# Replacements in a minibinder against a bacterial histidine phosphatase family protein

The starting design was a 67-residue minibinder that lay with one strand paired to a strand of its target, a bacterial histidine phosphatase family protein.

Target: MTKLYLVRHGQDAGHSHENNDPGLSELGHQQAAEMAATLAPLGPLSVIVSPLCRTRETAQPLETAWNVAGDVVPAIREIPSPSNELDQRRQWLRRTMAGTWNDIAQTEPWLLPWRQALLDTLLGAQQDTVVVSHFVAINVAVGSAQNDGRLTLFRPNNCSITIMETDGTNLSLLELGEALETEVG

Starting design: QELRLLEARPAIVNDEDGNQLPGVRARVLHLPSGIAGWVGVPSDEPEEVTEAEIYARFRRDNAAALR

A model of the two together, with the target as the first chain:
Amino acid sequence: MTKLYLVRHGQDAGHSHENNDPGLSELGHQQAAEMAATLAPLGPLSVIVSPLCRTRETAQPLETAWNVAGDVVPAIREIPSPSNELDQRRQWLRRTMAGTWNDIAQTEPWLLPWRQALLDTLLGAQQDTVVVSHFVAINVAVGSAQNDGRLTLFRPNNCSITIMETDGTNLSLLELGEALETEVG
Amino acid sequence: QELRLLEARPAIVNDEDGNQLPGVRARVLHLPSGIAGWVGVPSDEPEEVTEAEIYARFRRDNAAALR
Repeated sequence: MTKLYLVRHGQDAGHSHENNDPGLSELGHQQAAEMAATLAPLGPLSVIVSPLCRTRETAQPLETAWNVAGDVVPAIREIPSPSNELDQRRQWLRRTMAGTWNDIAQTEPWLLPWRQALLDTLLGAQQDTVVVSHFVAINVAVGSAQNDGRLTLFRPNNCSITIMETDGTNLSLLELGEALETEVG
Repeated sequence: QELRLLEARPAIVNDEDGNQLPGVRARVLHLPSGIAGWVGVPSDEPEEVTEAEIYARFRRDNAAALR
């Protein structure tokens, strides 16, 4: 059994028309440092990181603590959008996150290769690995383990750590990271 | 009850808007699945946060992810 430590990137500095791939906010850097302090005693472990600036910056304190360079892995990036335009991307993402993979198989099957590549990457881990990734990607992993097709099963906080295991064929959920509370009671 | 409190401590936690607030950070075991999870409970009076409040928050935030 191989353990996977799925980390949602820290709070980003905010998207704009001028910057579609922002790094971390000041709070985001604090969150990343705290996450690194939590994981540091377990390692050094393998680190894979999404290519986006916010995920690469999130990994940096841990990479420094372990004196390793994380491998940049495109397959663990956030769910791709059909549009590069920021407002359209945000609207599409909001709608999509409310749905299920069964719906996507019917209406947006172009997303299925992304989902499969993400799962194949996690299943293929050869050693205990820290995976610095994104909200929807983490939900895909948890949903696979729970046999649940909803795109949003929980709302992992920035730099929360969700612990999973794999035997190369299946994912199992061991511990959910801290999630955001909701306003609906 | 199908939940068990594993640990709880005063901590700075997030609210729904991402604000950092005083509260309690707790680790809870979901007995039917054997899966643990963390929950943050914002409170101006962390020492008065009850086990029942912790479980209510855990259920709200994690019920969809657990069977």

On the binder's third strand, A36 and W38 made backbone hydrogen bonds along the target's L174 to L176 stretch. Binder R25 and R27 formed salt bridges with target E178 and E175, while the binder's helix rested against target L153 and L176.

All structures and binding effects here are model predictions, and experiments might show otherwise. Each design was built from and compared with the baseline, the best design up to that point.

## 1. N14->Q + A36->R

N14->Q + A36->R was a big winner for predicted binding and became the baseline. R36 kept alanine's backbone hydrogen bonds and added a salt bridge to target E175. Q14, like the asparagine, only grazed the target, and binder R25 gained a bridge to target E34. Better charge pairing was a plausible cause, though this design did not separate the replacements.

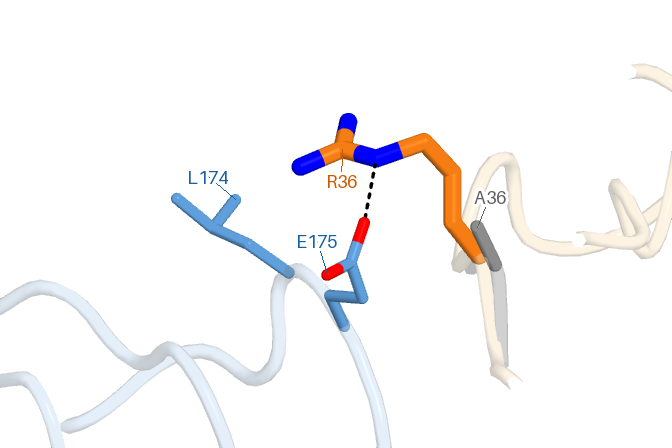
A36->R beside target L174 and E175, with the old side chain gray, the new one orange and target residues blue. Dashes in these pictures mark polar contacts in a single prediction; the text goes by what most predictions agree on, which may be fewer bonds.

## 2. I35->E + R60->I

With I35->E + R60->I, the binder was predicted to hold the target far less firmly. I35 had rested against target L173, and R60, in the helix, had met target E181 and T182. The variant could not be placed reliably. A charge beside leucine or a lost positive charge near glutamate could each have hurt.

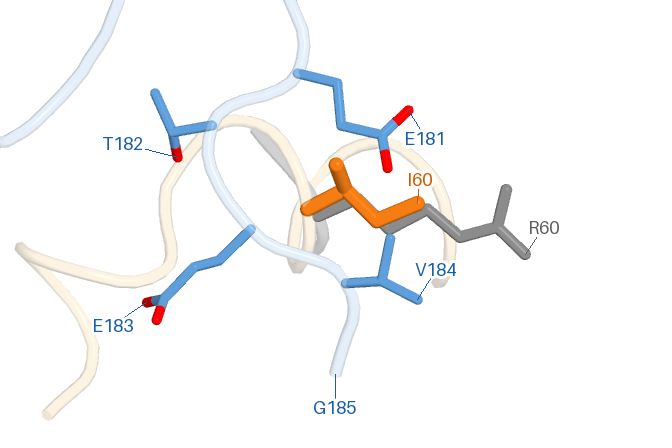
R60->I overlaid on the baseline pose, near target E181 to G185.

## 3. W38->K + R60->K

Variant W38->K + R60->K was modelled as a severely compromised binder. W38 had lain against target E175 and E178 and hydrogen-bonded to E175 and L176. No trustworthy pose emerged for the variant. Lysine lacks tryptophan's broad ring, but the change at R60 may also have contributed.

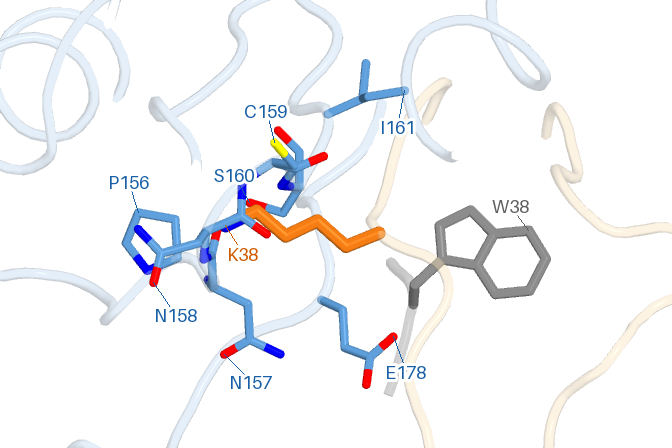
W38->K overlaid on the baseline pose, near target P156 to I161 and E178.

## 4. A64->S

A64->S left the binder neither tighter nor looser in the predictions and was not kept. Serine preserved this helix position's contacts with target R150 and L153, and an added hydrogen bond to R150 brought no evident benefit.

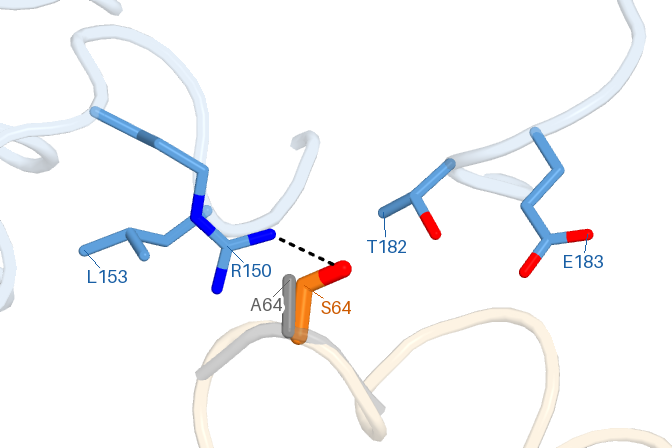
A64->S with target R150, L153, T182 and E183.

## 5. R25->W + A65->V

For R25->W + A65->V, predicted binding was down. On the second strand, W25 leaned on target E178 but gave up the salt bridges to target E34 and E178. In the helix, V65 reached target V142 but lost the backbone hydrogen bond with L153. Target L176 gained contact with binder I35 and lost it with L66. Either lost charge pairing or crowding by valine could explain the drop.

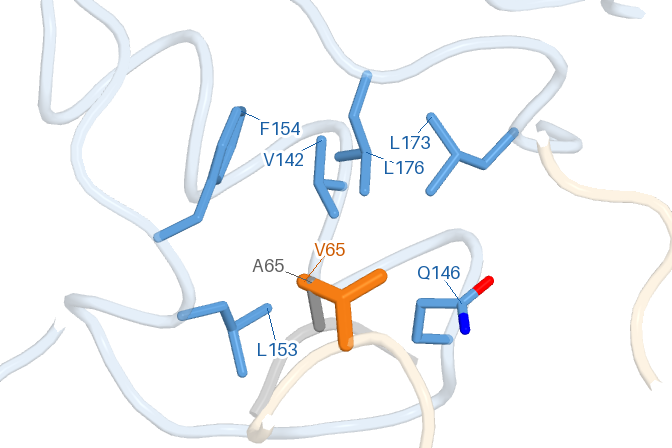
A65->V among target V142, Q146, L153, F154, L173 and L176.

## 6. D15->Y + I35->A

D15->Y + I35->A was a heavy loser for predicted binding. D15, on the first strand, had only brushed target L180, while I35 had covered target L173. The variant's placement was uncertain. As in design 2, losing isoleucine's hydrophobic contact was a possible cause, but neither design isolated it.

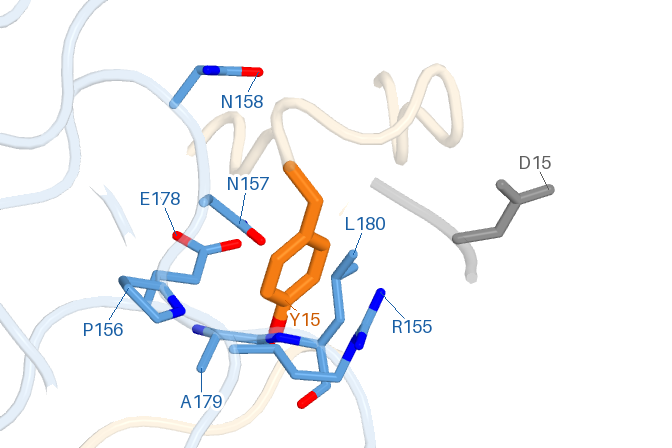
D15->Y overlaid on the baseline pose, near target R155 to N158 and E178 to L180.

## 7. G37->R + N62->W

With G37->R + N62->W, the modelled binder held the target much less firmly. R37, on the pairing strand, pressed against target L176, which glycine had hardly touched, while W62 lost asparagine's contact there. Binder R60, A64 and A65 also lost contacts, suggesting that added bulk at either position displaced the helix.

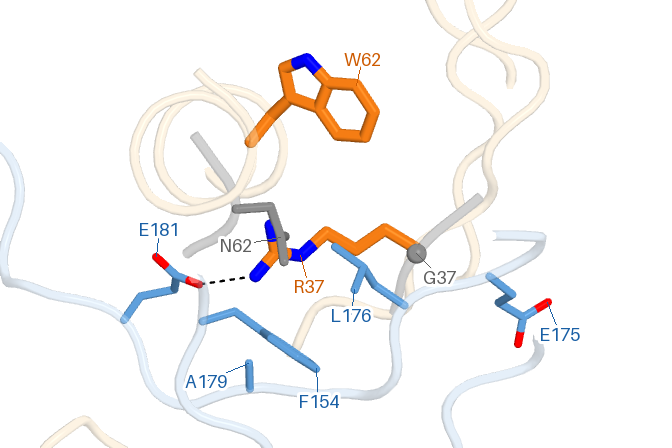
G37->R + N62->W with target F154, E175, L176, A179 and E181.

## 8. R36->M

Variant R36->M behaved as a compromised binder in the predictions. Methionine kept the backbone hydrogen bonds and still lay against target E175, but could not form the salt bridge. This pointed to arginine's charge as the useful feature, and R36 stayed.

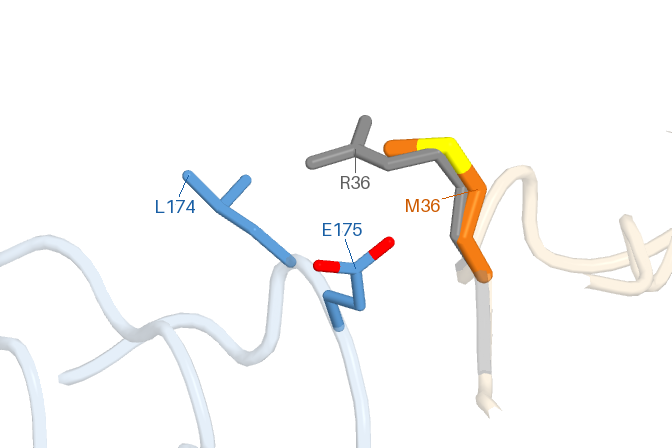
R36->M beside target L174 and E175.

## 9. E16->S

E16->S likely made the binder tighter, according to the model, and was carried into the baseline. This loop position skimmed target L180 and E181 before and after, with serine also nearing T182. Binder R25 lost its bridge to target E34, and R60 its packing against E181. Removing a negative charge near target E181 may have outweighed those losses.

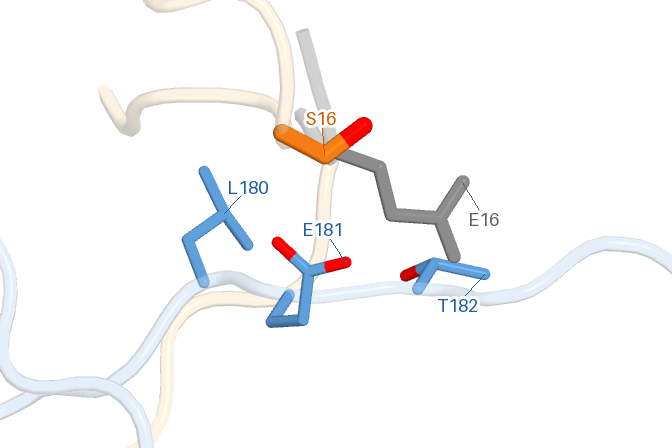
E16->S near target L180, E181 and T182.

## 10. R36->M + R57->M

For R36->M + R57->M, computed binding was sharply down. The pair removed the salt bridge to target E175 and a helix arginine that had only grazed target T182, and no dependable pose was found. The drop exceeded that in design 8, hinting that R57's charge mattered too, although the baselines differed.

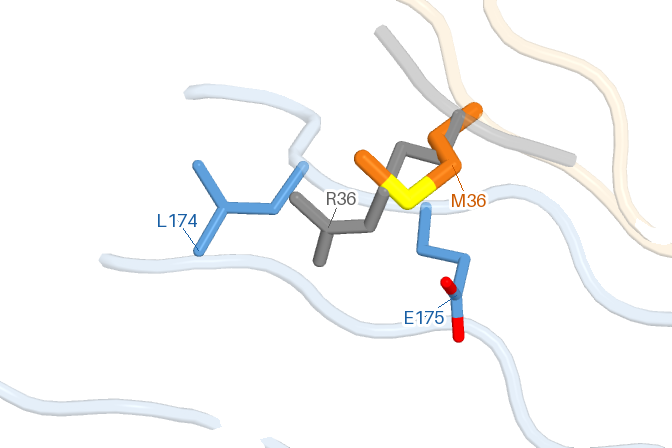
R36->M overlaid on the baseline pose, beside target L174 and E175.

## 11. R36->A

R36->A was a loser for predicted binding. Restoring alanine preserved the strand pairing with target L174 and L176 but removed the salt bridge to E175. Both a short and a long neutral side chain had now fallen short, supporting a role for the charge.

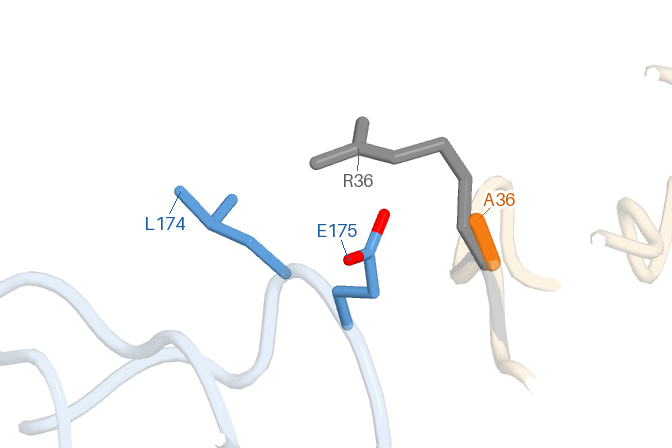
R36->A beside target L174 and E175.

## 12. Q14->N

With Q14->N, the binder was expected to hold the target about as firmly. Both amides on the first strand made only glancing contact around target Q31 and N157. Binder Q20 lost its contact with target L27 at no apparent cost. The baseline kept Q14.

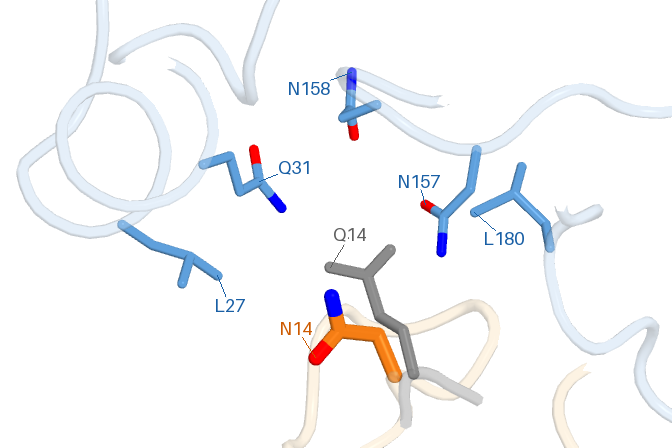
Q14->N with target L27, Q31, N157, N158 and L180.

## 13. D61->L

Variant D61->L was modelled as an improved binder and became the baseline. Aspartate had rested against target A179, and leucine extended that contact to E181. The helix probably benefited from extra nonpolar surface, from shedding a negative charge beside an acidic loop, or from both.

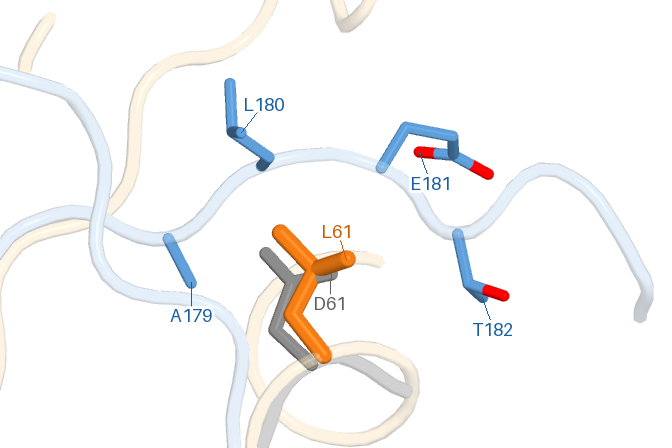
D61->L against target A179, L180, E181 and T182.

## 14. Q14->N

On the new baseline, Q14->N made the binder neither tighter nor looser in the predictions. Q14 now hydrogen-bonded to target N157, which the shorter asparagine scarcely reached. That bond seemed to contribute little, and Q14 remained.

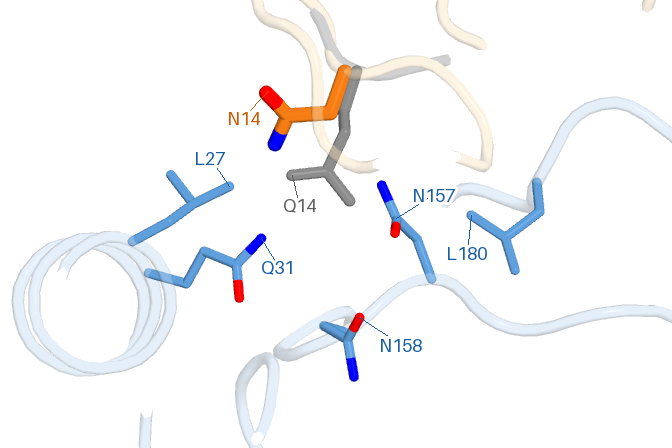
Q14->N near target L27, Q31, N157, N158 and L180.

## 15. S16->Y

For S16->Y, predicted binding was flat, so serine stayed. Tyrosine kept the contact with target E181 and also reached E183. The tie between small and large neutral residues fitted the idea that design 9 had gained by removing a charge.

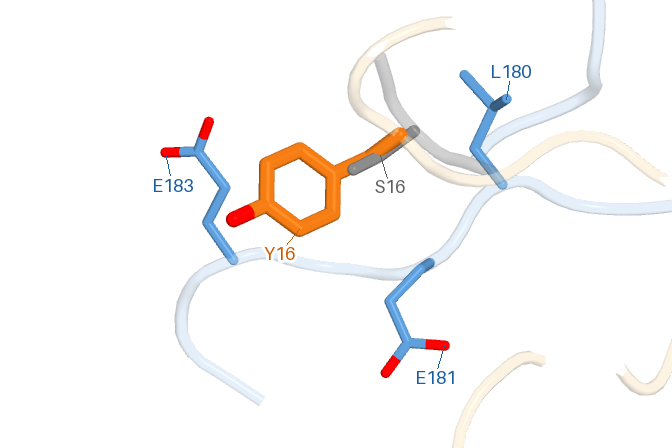
S16->Y near target L180, E181 and E183.

## 16. R25->P + N62->I

R25->P + N62->I was a loser for computed binding. P25 gave up the salt bridge to target E178, and I62 lost steady contact with target L176. Binder Q14 and W38 gained contacts, while L61, A64 and A65 lost some. Proline suits strands poorly and branched isoleucine may have shifted the helix, but their effects were not separated.

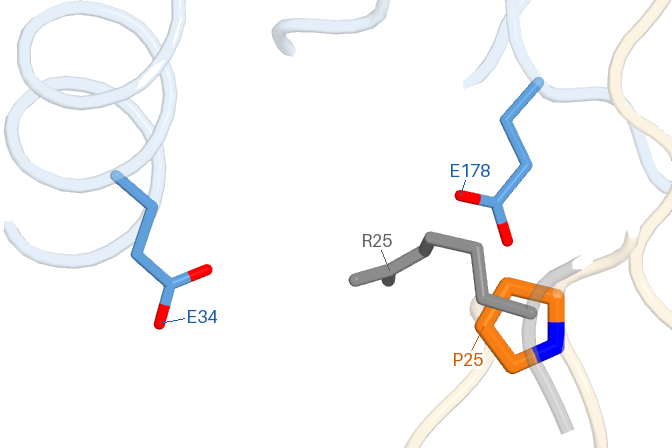
R25->P with target E34 and E178.

## 17. L66->I

With L66->I, the binder was predicted to hold the target about as firmly, and leucine stayed. Just past the helix, both side chains lay against target L176, suggesting that either hydrophobic shape served.

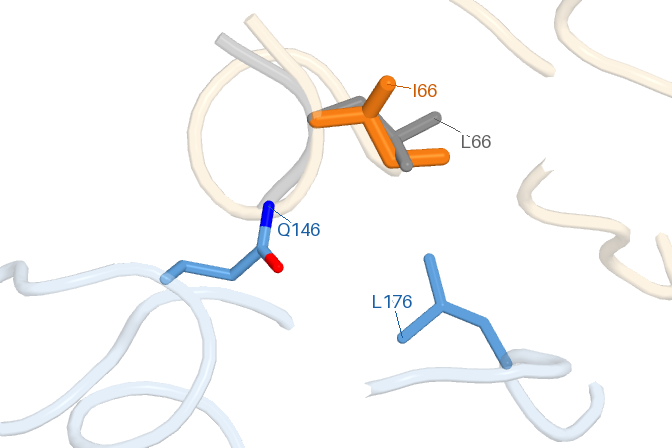
L66->I beside target Q146 and L176.

## The final design

The best overall was design 13, carrying N14->Q + E16->S + A36->R + D61->L. Its predicted binding was far better than the starting design's.

Final design: QELRLLEARPAIVQDSDGNQLPGVRARVLHLPSGIRGWVGVPSDEPEEVTEAEIYARFRRLNAAALR

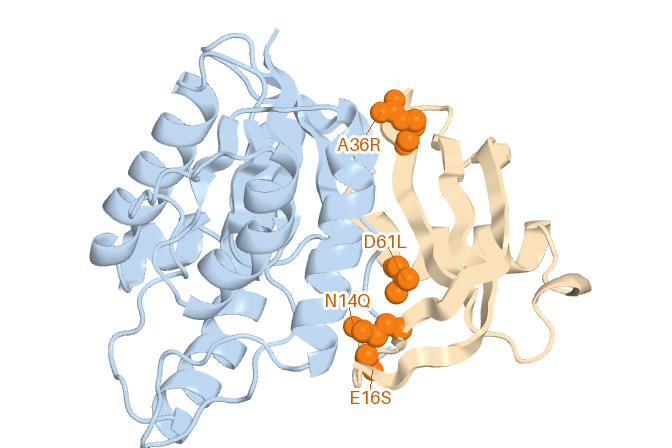
The final complex, with the target pale blue, the binder pale orange and side chains that differ from the start as orange spheres.

## What this target wants from a binder

The predictions favored a binder strand paired through positions 36 and 38 with target L174 and L176, with positive side chains facing the nearby glutamates. Arginine at 36, bridging to target E175, had the most direct support. In the final design, binder R25 and R27 also bridged to target E178 and E175, and binder R57 and R60 to target E181.

Near target A179 to E181, the predictions preferred neutral residues to acidic ones: serine or tyrosine at binder position 16, and leucine at 61. Binder positions 14, 64 and 66 tolerated conservative replacements.

The predictions also favored keeping binder I35 against target L173, the ring of W38, and compact G37, N62 and A65 around target L176, although these were changed only in pairs. The changes to avoid were removing interface arginines, placing acids near target E181 and, less certainly, adding bulk where the binder's strand and helix met the target.